# Designing a minibinder against a DUF397 domain-containing protein

This site asks a binder to handle two kinds of chemistry side by side. An acidic loop, which needs water or polar partners, adjoins a largely nonpolar surface formed by strands and a helix. The binder has to cover that surface without stranding the nearby charges.

Target, a DUF397 domain-containing protein: MGSPAWQKSSYSGSSNACVEVRAIAGVLELRESDEGEVVVRMAPLTFAALLQGARAGEFDHLTTSA

Starting 83-residue minibinder: SNFNFDVEVVANPELSQREIIRRLFKRAVLLFRALARGIKSPGRRRHFKEFMTGFFRSMLRAAGVSPKIIRRQLRKFRREISQ

Modelled complex:
């Protein structure tokens, strides 16, 4: 099996840098397109939690302010 | 609220800790901008800022960064995403 390709997920405005993501053997890897020497690895559930955090306001009415 | 994430950081062993920190900082900012673009409510946006601060902290801890440096980096991150 060859290595999976990196997929771009860019909101890079005025910059060439963007976050790239790929899945390998049940693990998600994240890097920056121009600085790939540091890779962050996490379980898919951890990445889902990150995405859910971006949507956390959906449930603000069920929680008290902290 | 302290958010914690289970992450691993894999880095070229020749990179200094300062370089690793700089790259993780940039990544956290890029992710914040990418994921926060649709957040319009100030309260939801404030909550997500805390959430992303926790993610950045988790990455720094996974990279072996000392608590003192982490605190400094978190202050810098909060300033960077304060808009």
């Amino acid at each position: 099996m060859g290595s999976p390709a990196w997929q771009k997920s860019s909101y890079s405005g005025s910059s060439n840098a963007c976050v790239e993501v790929r899945a390998i053997a049940g693990v998600l890897e994240l890097r920056e397109s121009d600085e790939g020497e540091v890779v962050v690895r996490m379980a898919p559930l951890t990445f889902a939690a990150l995405l859910q955090g971006a949507r956390a306001g959906e449930f603000d009415h069920l929680t008290t302010s902290a | 609220s302290n958010f914690n994430f289970d992450v691993e950081v894999v880095a070229n062993p020749e990179l200094s800790q300062r370089e690793i920190i700089r790259r993780l900082f940039k990544r956290a900012v890029l992710l914040f901008r990418a994921l926060a673009r649709g957040i319009k409510s100030p309260g939801r946006r404030r909550h997500f800022k805390e959430f992303m601060t926790g993610f950045f902290r988790s990455m720094l801890r996974a990279a072996g960064v000392s608590p003192k440096i982490i605190r400094r980096q978190l202050r810098k991150f909060r300033r960077e995403i304060s808009q």

All structures and binding outcomes here are predictions, with no measured affinities behind them.

In the starting model, a binder strand pairs with the target's backbone around V39 and R41. The binder's first helix runs from the acidic loop toward target Y11, and its second covers target M42, L50, G53 and A54. Each candidate carries mutations in the binder and is compared with the reference, the best design up to that point.

## R23A

Predicted affinity increases with R23A. The arginine, in the first helix, forms a salt bridge with target E37 and lies against E35 and V38, whereas alanine keeps only V38. Binder N12 gains a hydrogen bond to target E37, and binder R27 replaces R22 as the salt-bridge partner of target E35. Removing a long side chain may let its neighbors serve the acidic loop better. This candidate becomes the reference.

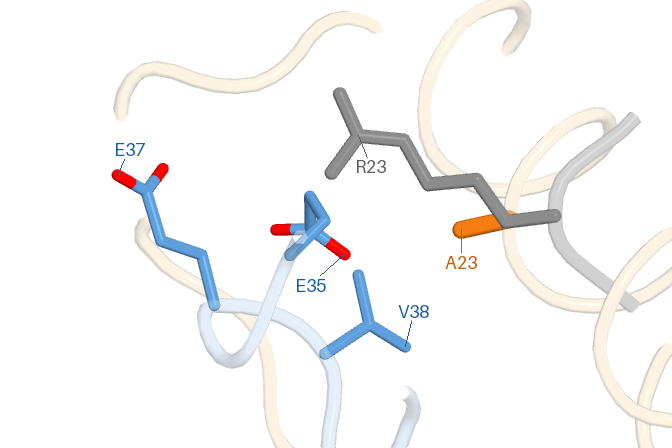
R23A beside target E35, E37 and V38, with the old side chain gray, the new one orange and target residues blue. Dashes in these pictures mark polar contacts in a single prediction; the description keeps to bonds found in a majority of the models.

## A11Q

The calculation disfavors A11Q. Alanine on the binder's strand rests against target V38, while glutamine only grazes target E37, and binder L15 loses its own contact with E37. A small nonpolar group seems to suit this spot better than a long polar one, and alanine stays.

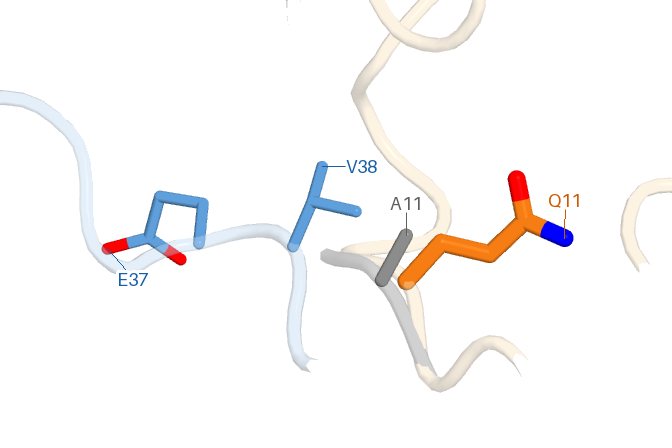
A11Q with target E37 and V38.

## L30W and F55V

Together, L30W and F55V rank far worse. In the reference, binder L30 in the first helix meets target A17, C18, V19 and E32, and binder F55 in the second covers target M42 and L50. The candidate cannot be placed reliably on the target, so its contacts are unknown. Crowding by tryptophan and a gap left by valine are both plausible, but the pair cannot separate them. Neither is kept.

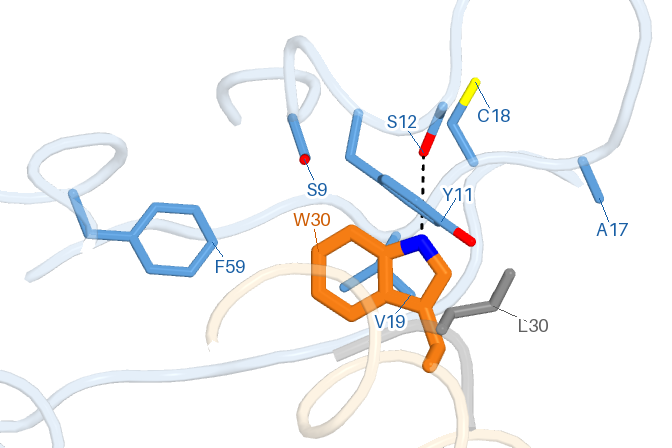
L30W among target residues including Y11, A17, C18 and V19.

## L30N

L30N is predicted to weaken binding. Asparagine makes a hydrogen bond to target E32 but gives up leucine's contacts with target A17, C18 and V19, and binder R27 lets go of target E35. The new polar bond apparently does not repay the lost nonpolar cover, so the reference keeps leucine.

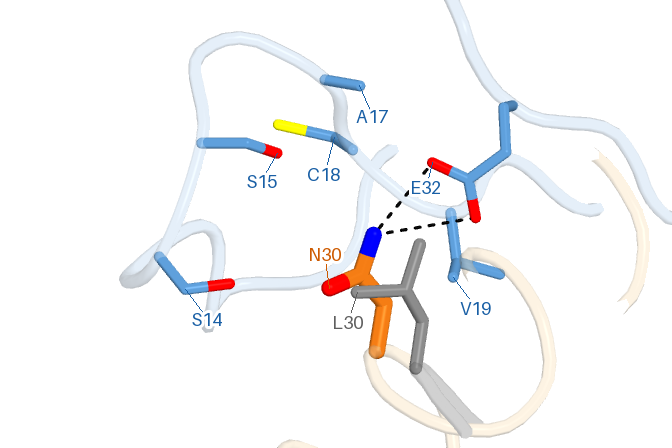
L30N near target A17, C18, V19 and E32.

## L24Y

Predicted affinity decreases sharply with L24Y, which is dropped. Binder L24, in the first helix, only brushes target V38 and V40, yet tyrosine there leaves the complex without a trustworthy model. Such light contacts do not explain the loss, though the larger ring may lack room between the helix and the target's strand.

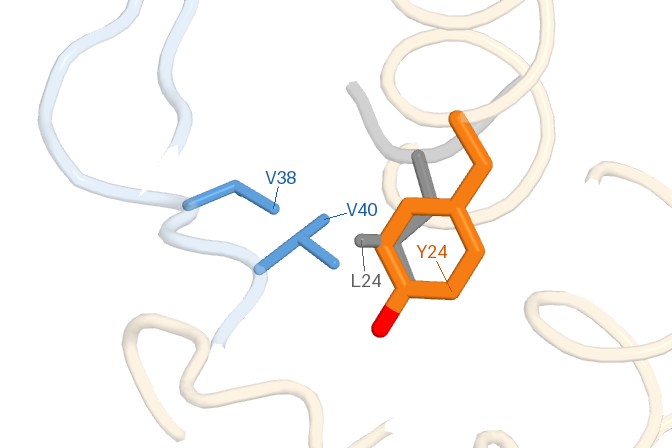
L24Y next to target V38 and V40.

## L30K

L30K ranks worse, and leucine again stays. Lysine still lies along target V19 and E32, but it loses A17 and C18 and forms no salt bridge with the glutamate. Binder K26 and R27 also lose their salt bridges to target E32 and E35, respectively. As with asparagine, a polar end seems a poor match for this mostly nonpolar patch.

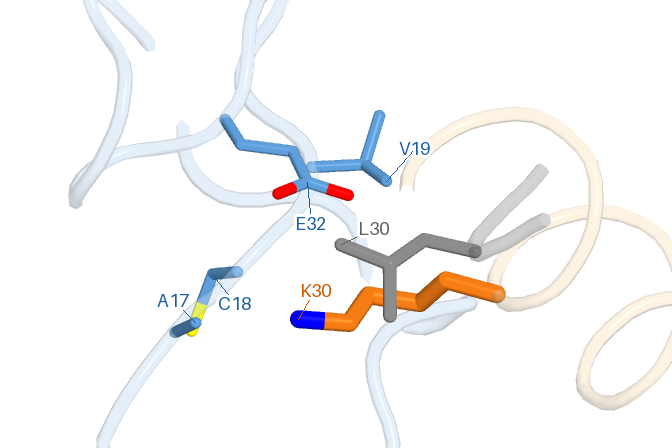
L30K with target A17, C18, V19 and E32.

## I39V

I39V leaves predicted affinity essentially unchanged. Either side chain, in the loop between the binder's helices, touches target A54, so isoleucine's extra carbon appears to add little. The reference stands.

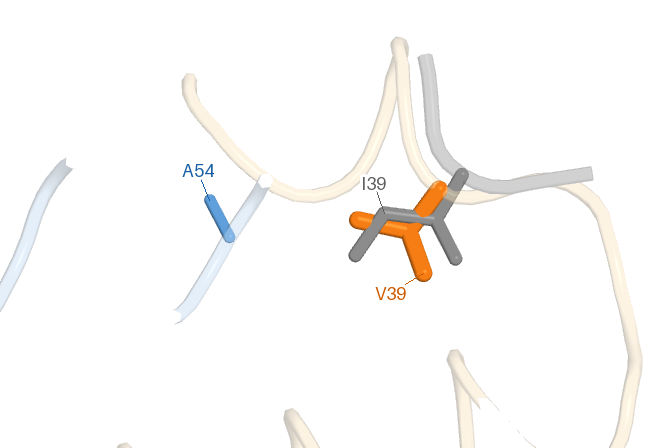
I39V beside target A54, with the old binder laid onto the new pose.

## F5M and I39W

The combination of F5M and I39W is expected to hurt binding and is not adopted. Methionine, near the binder's N-terminus, retains phenylalanine's contacts with target T46 and L50, and tryptophan still meets target A54. Binder L35 trades target L51 for Y11 and A54. These contacts give no clear cause, and neither mutation can be blamed individually.

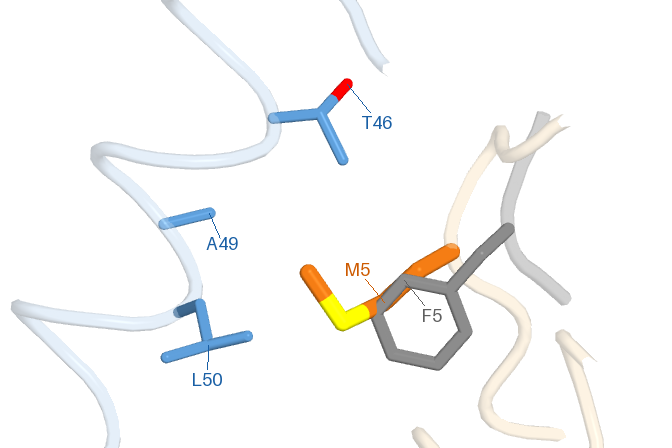
F5M near target T46, A49 and L50.

## F51M

F51M is favored by the calculation. Phenylalanine in the binder's second helix spans target A49, L50 and G53, while methionine keeps only L50 and G53, so added contact does not explain the gain. A flexible side chain may settle more comfortably than a rigid ring against the shallow helical surface at the glycine. M51 joins A23 in the reference.

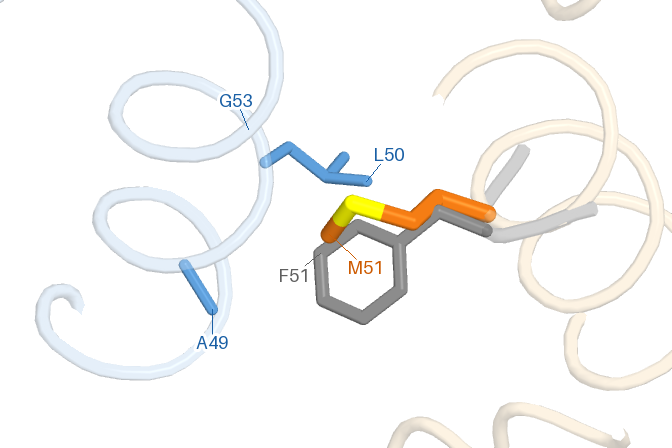
F51M against target A49, L50 and G53.

## F55L

Predicted affinity decreases with F55L. Leucine holds target L50 but no longer reaches M42, and binder L31 loses target F47. The aromatic ring probably has the length and breadth needed to bridge the target's strand and helix. Phenylalanine is retained.

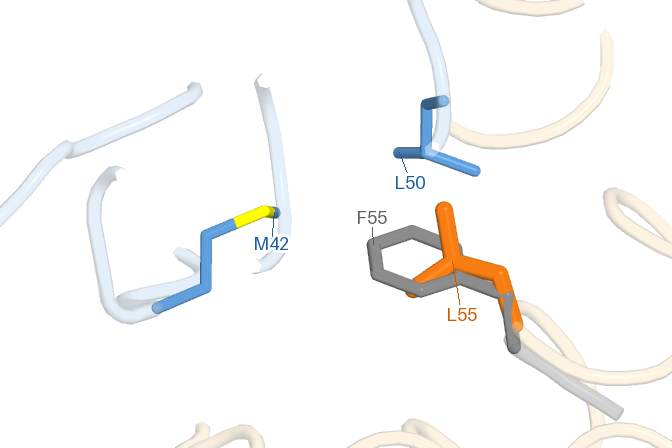
F55L with target M42 and L50.

## F48V and M59V

F48V with M59V ranks worse, and both are set aside. In the second helix, V48 keeps target A54 but loses the ring's contact with G53, while V59 touches target V40 as methionine does. Binder L31 also loses target V19 and F47, and binder L35 shifts from target L51 to A54. Shrinking both side chains may loosen the nonpolar interface, though their separate effects are unknown.

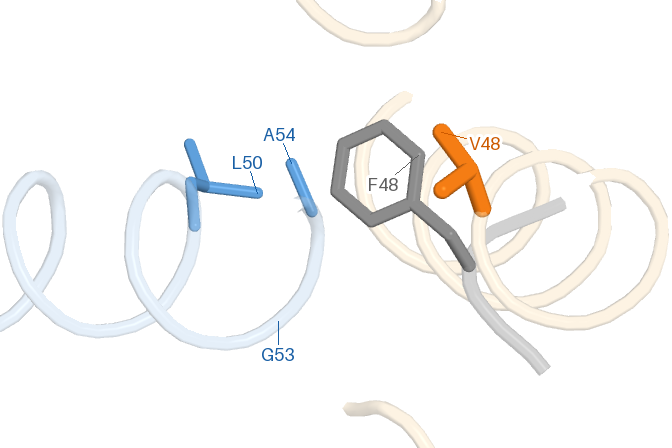
F48V beside target L50, G53 and A54.

## R37K

R37K ranks about level with the reference, which is unchanged. Arginine, late in the binder's first helix, leans on target Y11, and lysine makes only glancing contact with it. Weakening this contact seems to cost little.

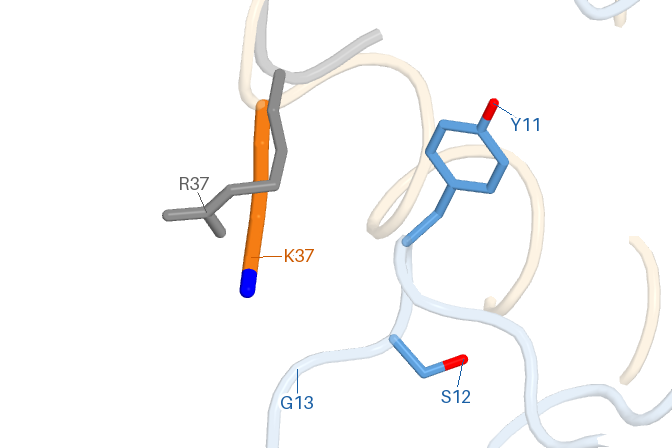
R37K near target Y11, S12 and G13.

## R37L

R37L makes no appreciable difference to predicted binding either. Leucine has no persistent contact with target Y11 or any other target residue, while binder K26 gains a salt bridge to target D34. With the lysine result, this suggests that neither the charge nor the tyrosine contact is essential at position 37. Arginine remains.

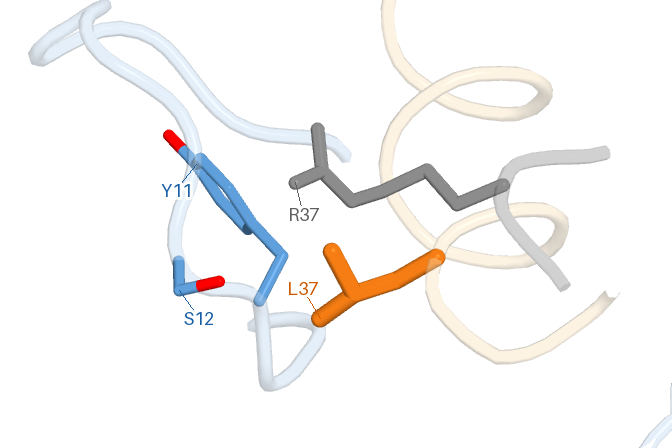
R37L near target Y11 and S12.

## F55I

F55I is strongly disfavored by the calculation and is discarded. Like leucine, isoleucine keeps target L50 and loses M42. Binder F5 also comes away from target L50, binder R27 from target R31, and binder L30 from target E32. The missing ring again seems important. Isoleucine's branch near the backbone, less comfortable in a helix, may explain why the penalty is larger than for leucine.

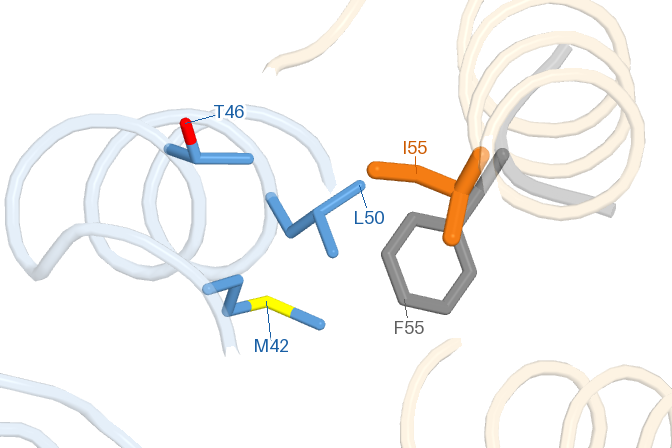
F55I with target M42, T46 and L50.

## E8Q and A23E

Pairing E8Q with A23E is predicted to weaken binding, so the reference holds. On the binder's strand, glutamine preserves the backbone hydrogen bond to target R41 but loses glutamate's salt bridge to it. Binder E23 still touches target V38, but brings a negative charge close to target E32. Repulsion is a plausible cause, although the pair does not isolate it from the lost bridge.

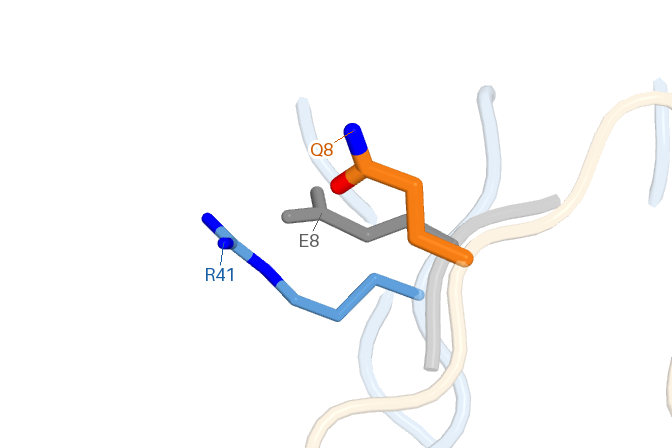
E8Q beside target R41.

## E8T and R27I

E8T together with R27I ranks better and becomes the reference. Threonine, well suited to strands, keeps the backbone hydrogen bond to target R41 without the salt bridge. In the first helix, isoleucine retains arginine's contacts with target L30, R31 and E32, but gives up the salt bridge to E35 and the hydrogen bonds to the E35 and V38 backbone. Binder R22 resumes bridging to target E35, while binder I20 and V7 gain contact with target V38 and M42, respectively. Better nonpolar fit may outweigh the lost polar bonds, but neither mutation can take the credit alone.

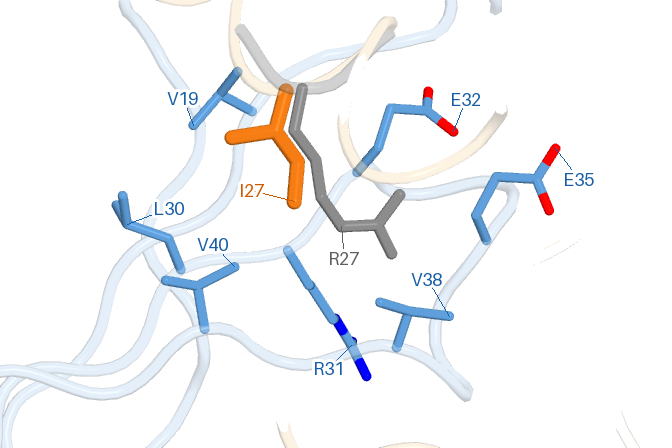
R27I among target residues including L30, R31, E32, E35 and V38.

## The resulting design

The best design carries E8T, R23A, R27I and F51M. It ranks far better than the start, and its interface is modelled with confidence.

Final sequence: SNFNFDVTVVANPELSQREIIRALFKIAVLLFRALARGIKSPGRRRHFKEMMTGFFRSMLRAAGVSPKIIRRQLRKFRREISQ

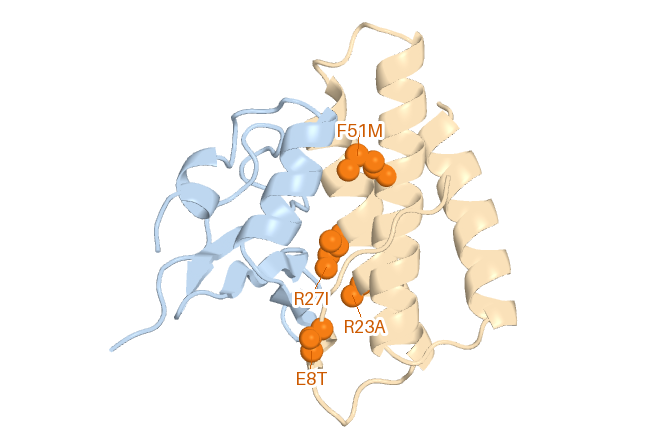
The whole final complex, with the target pale blue, the binder pale orange and side chains that differ from the start as orange spheres.

## What this target wants

The predictions favor a paired strand beside a well-fitted nonpolar face. Binder positions 8, 10 and 12 make backbone hydrogen bonds to target R41, V39 and E37, and a salt bridge from position 8 appears dispensable. Near target V38, the calculation prefers alanine at binder positions 11 and 23 and leucine over tyrosine at 24.

On the binder's helices, the clearest preferences are phenylalanine at 55 to span target M42 and L50, leucine at 30 against target A17 and C18, and methionine at 51 over target G53. Isoleucine at 27 is favored in company with threonine at 8. Binder F5, L31, F48 and M59 complete the nonpolar face, though none is tested alone. Binder R22 and K26 supply positive charge to the acidic loop, while position 37 tolerates lysine or leucine and 39 tolerates valine.

The predictions argue against aliphatic replacements at 55, polar side chains at 11 or 30, a bulky ring at 24 and, less certainly, negative charge at 23. Extra salt bridges are no guide on their own, since fit appears to count for more on this surface.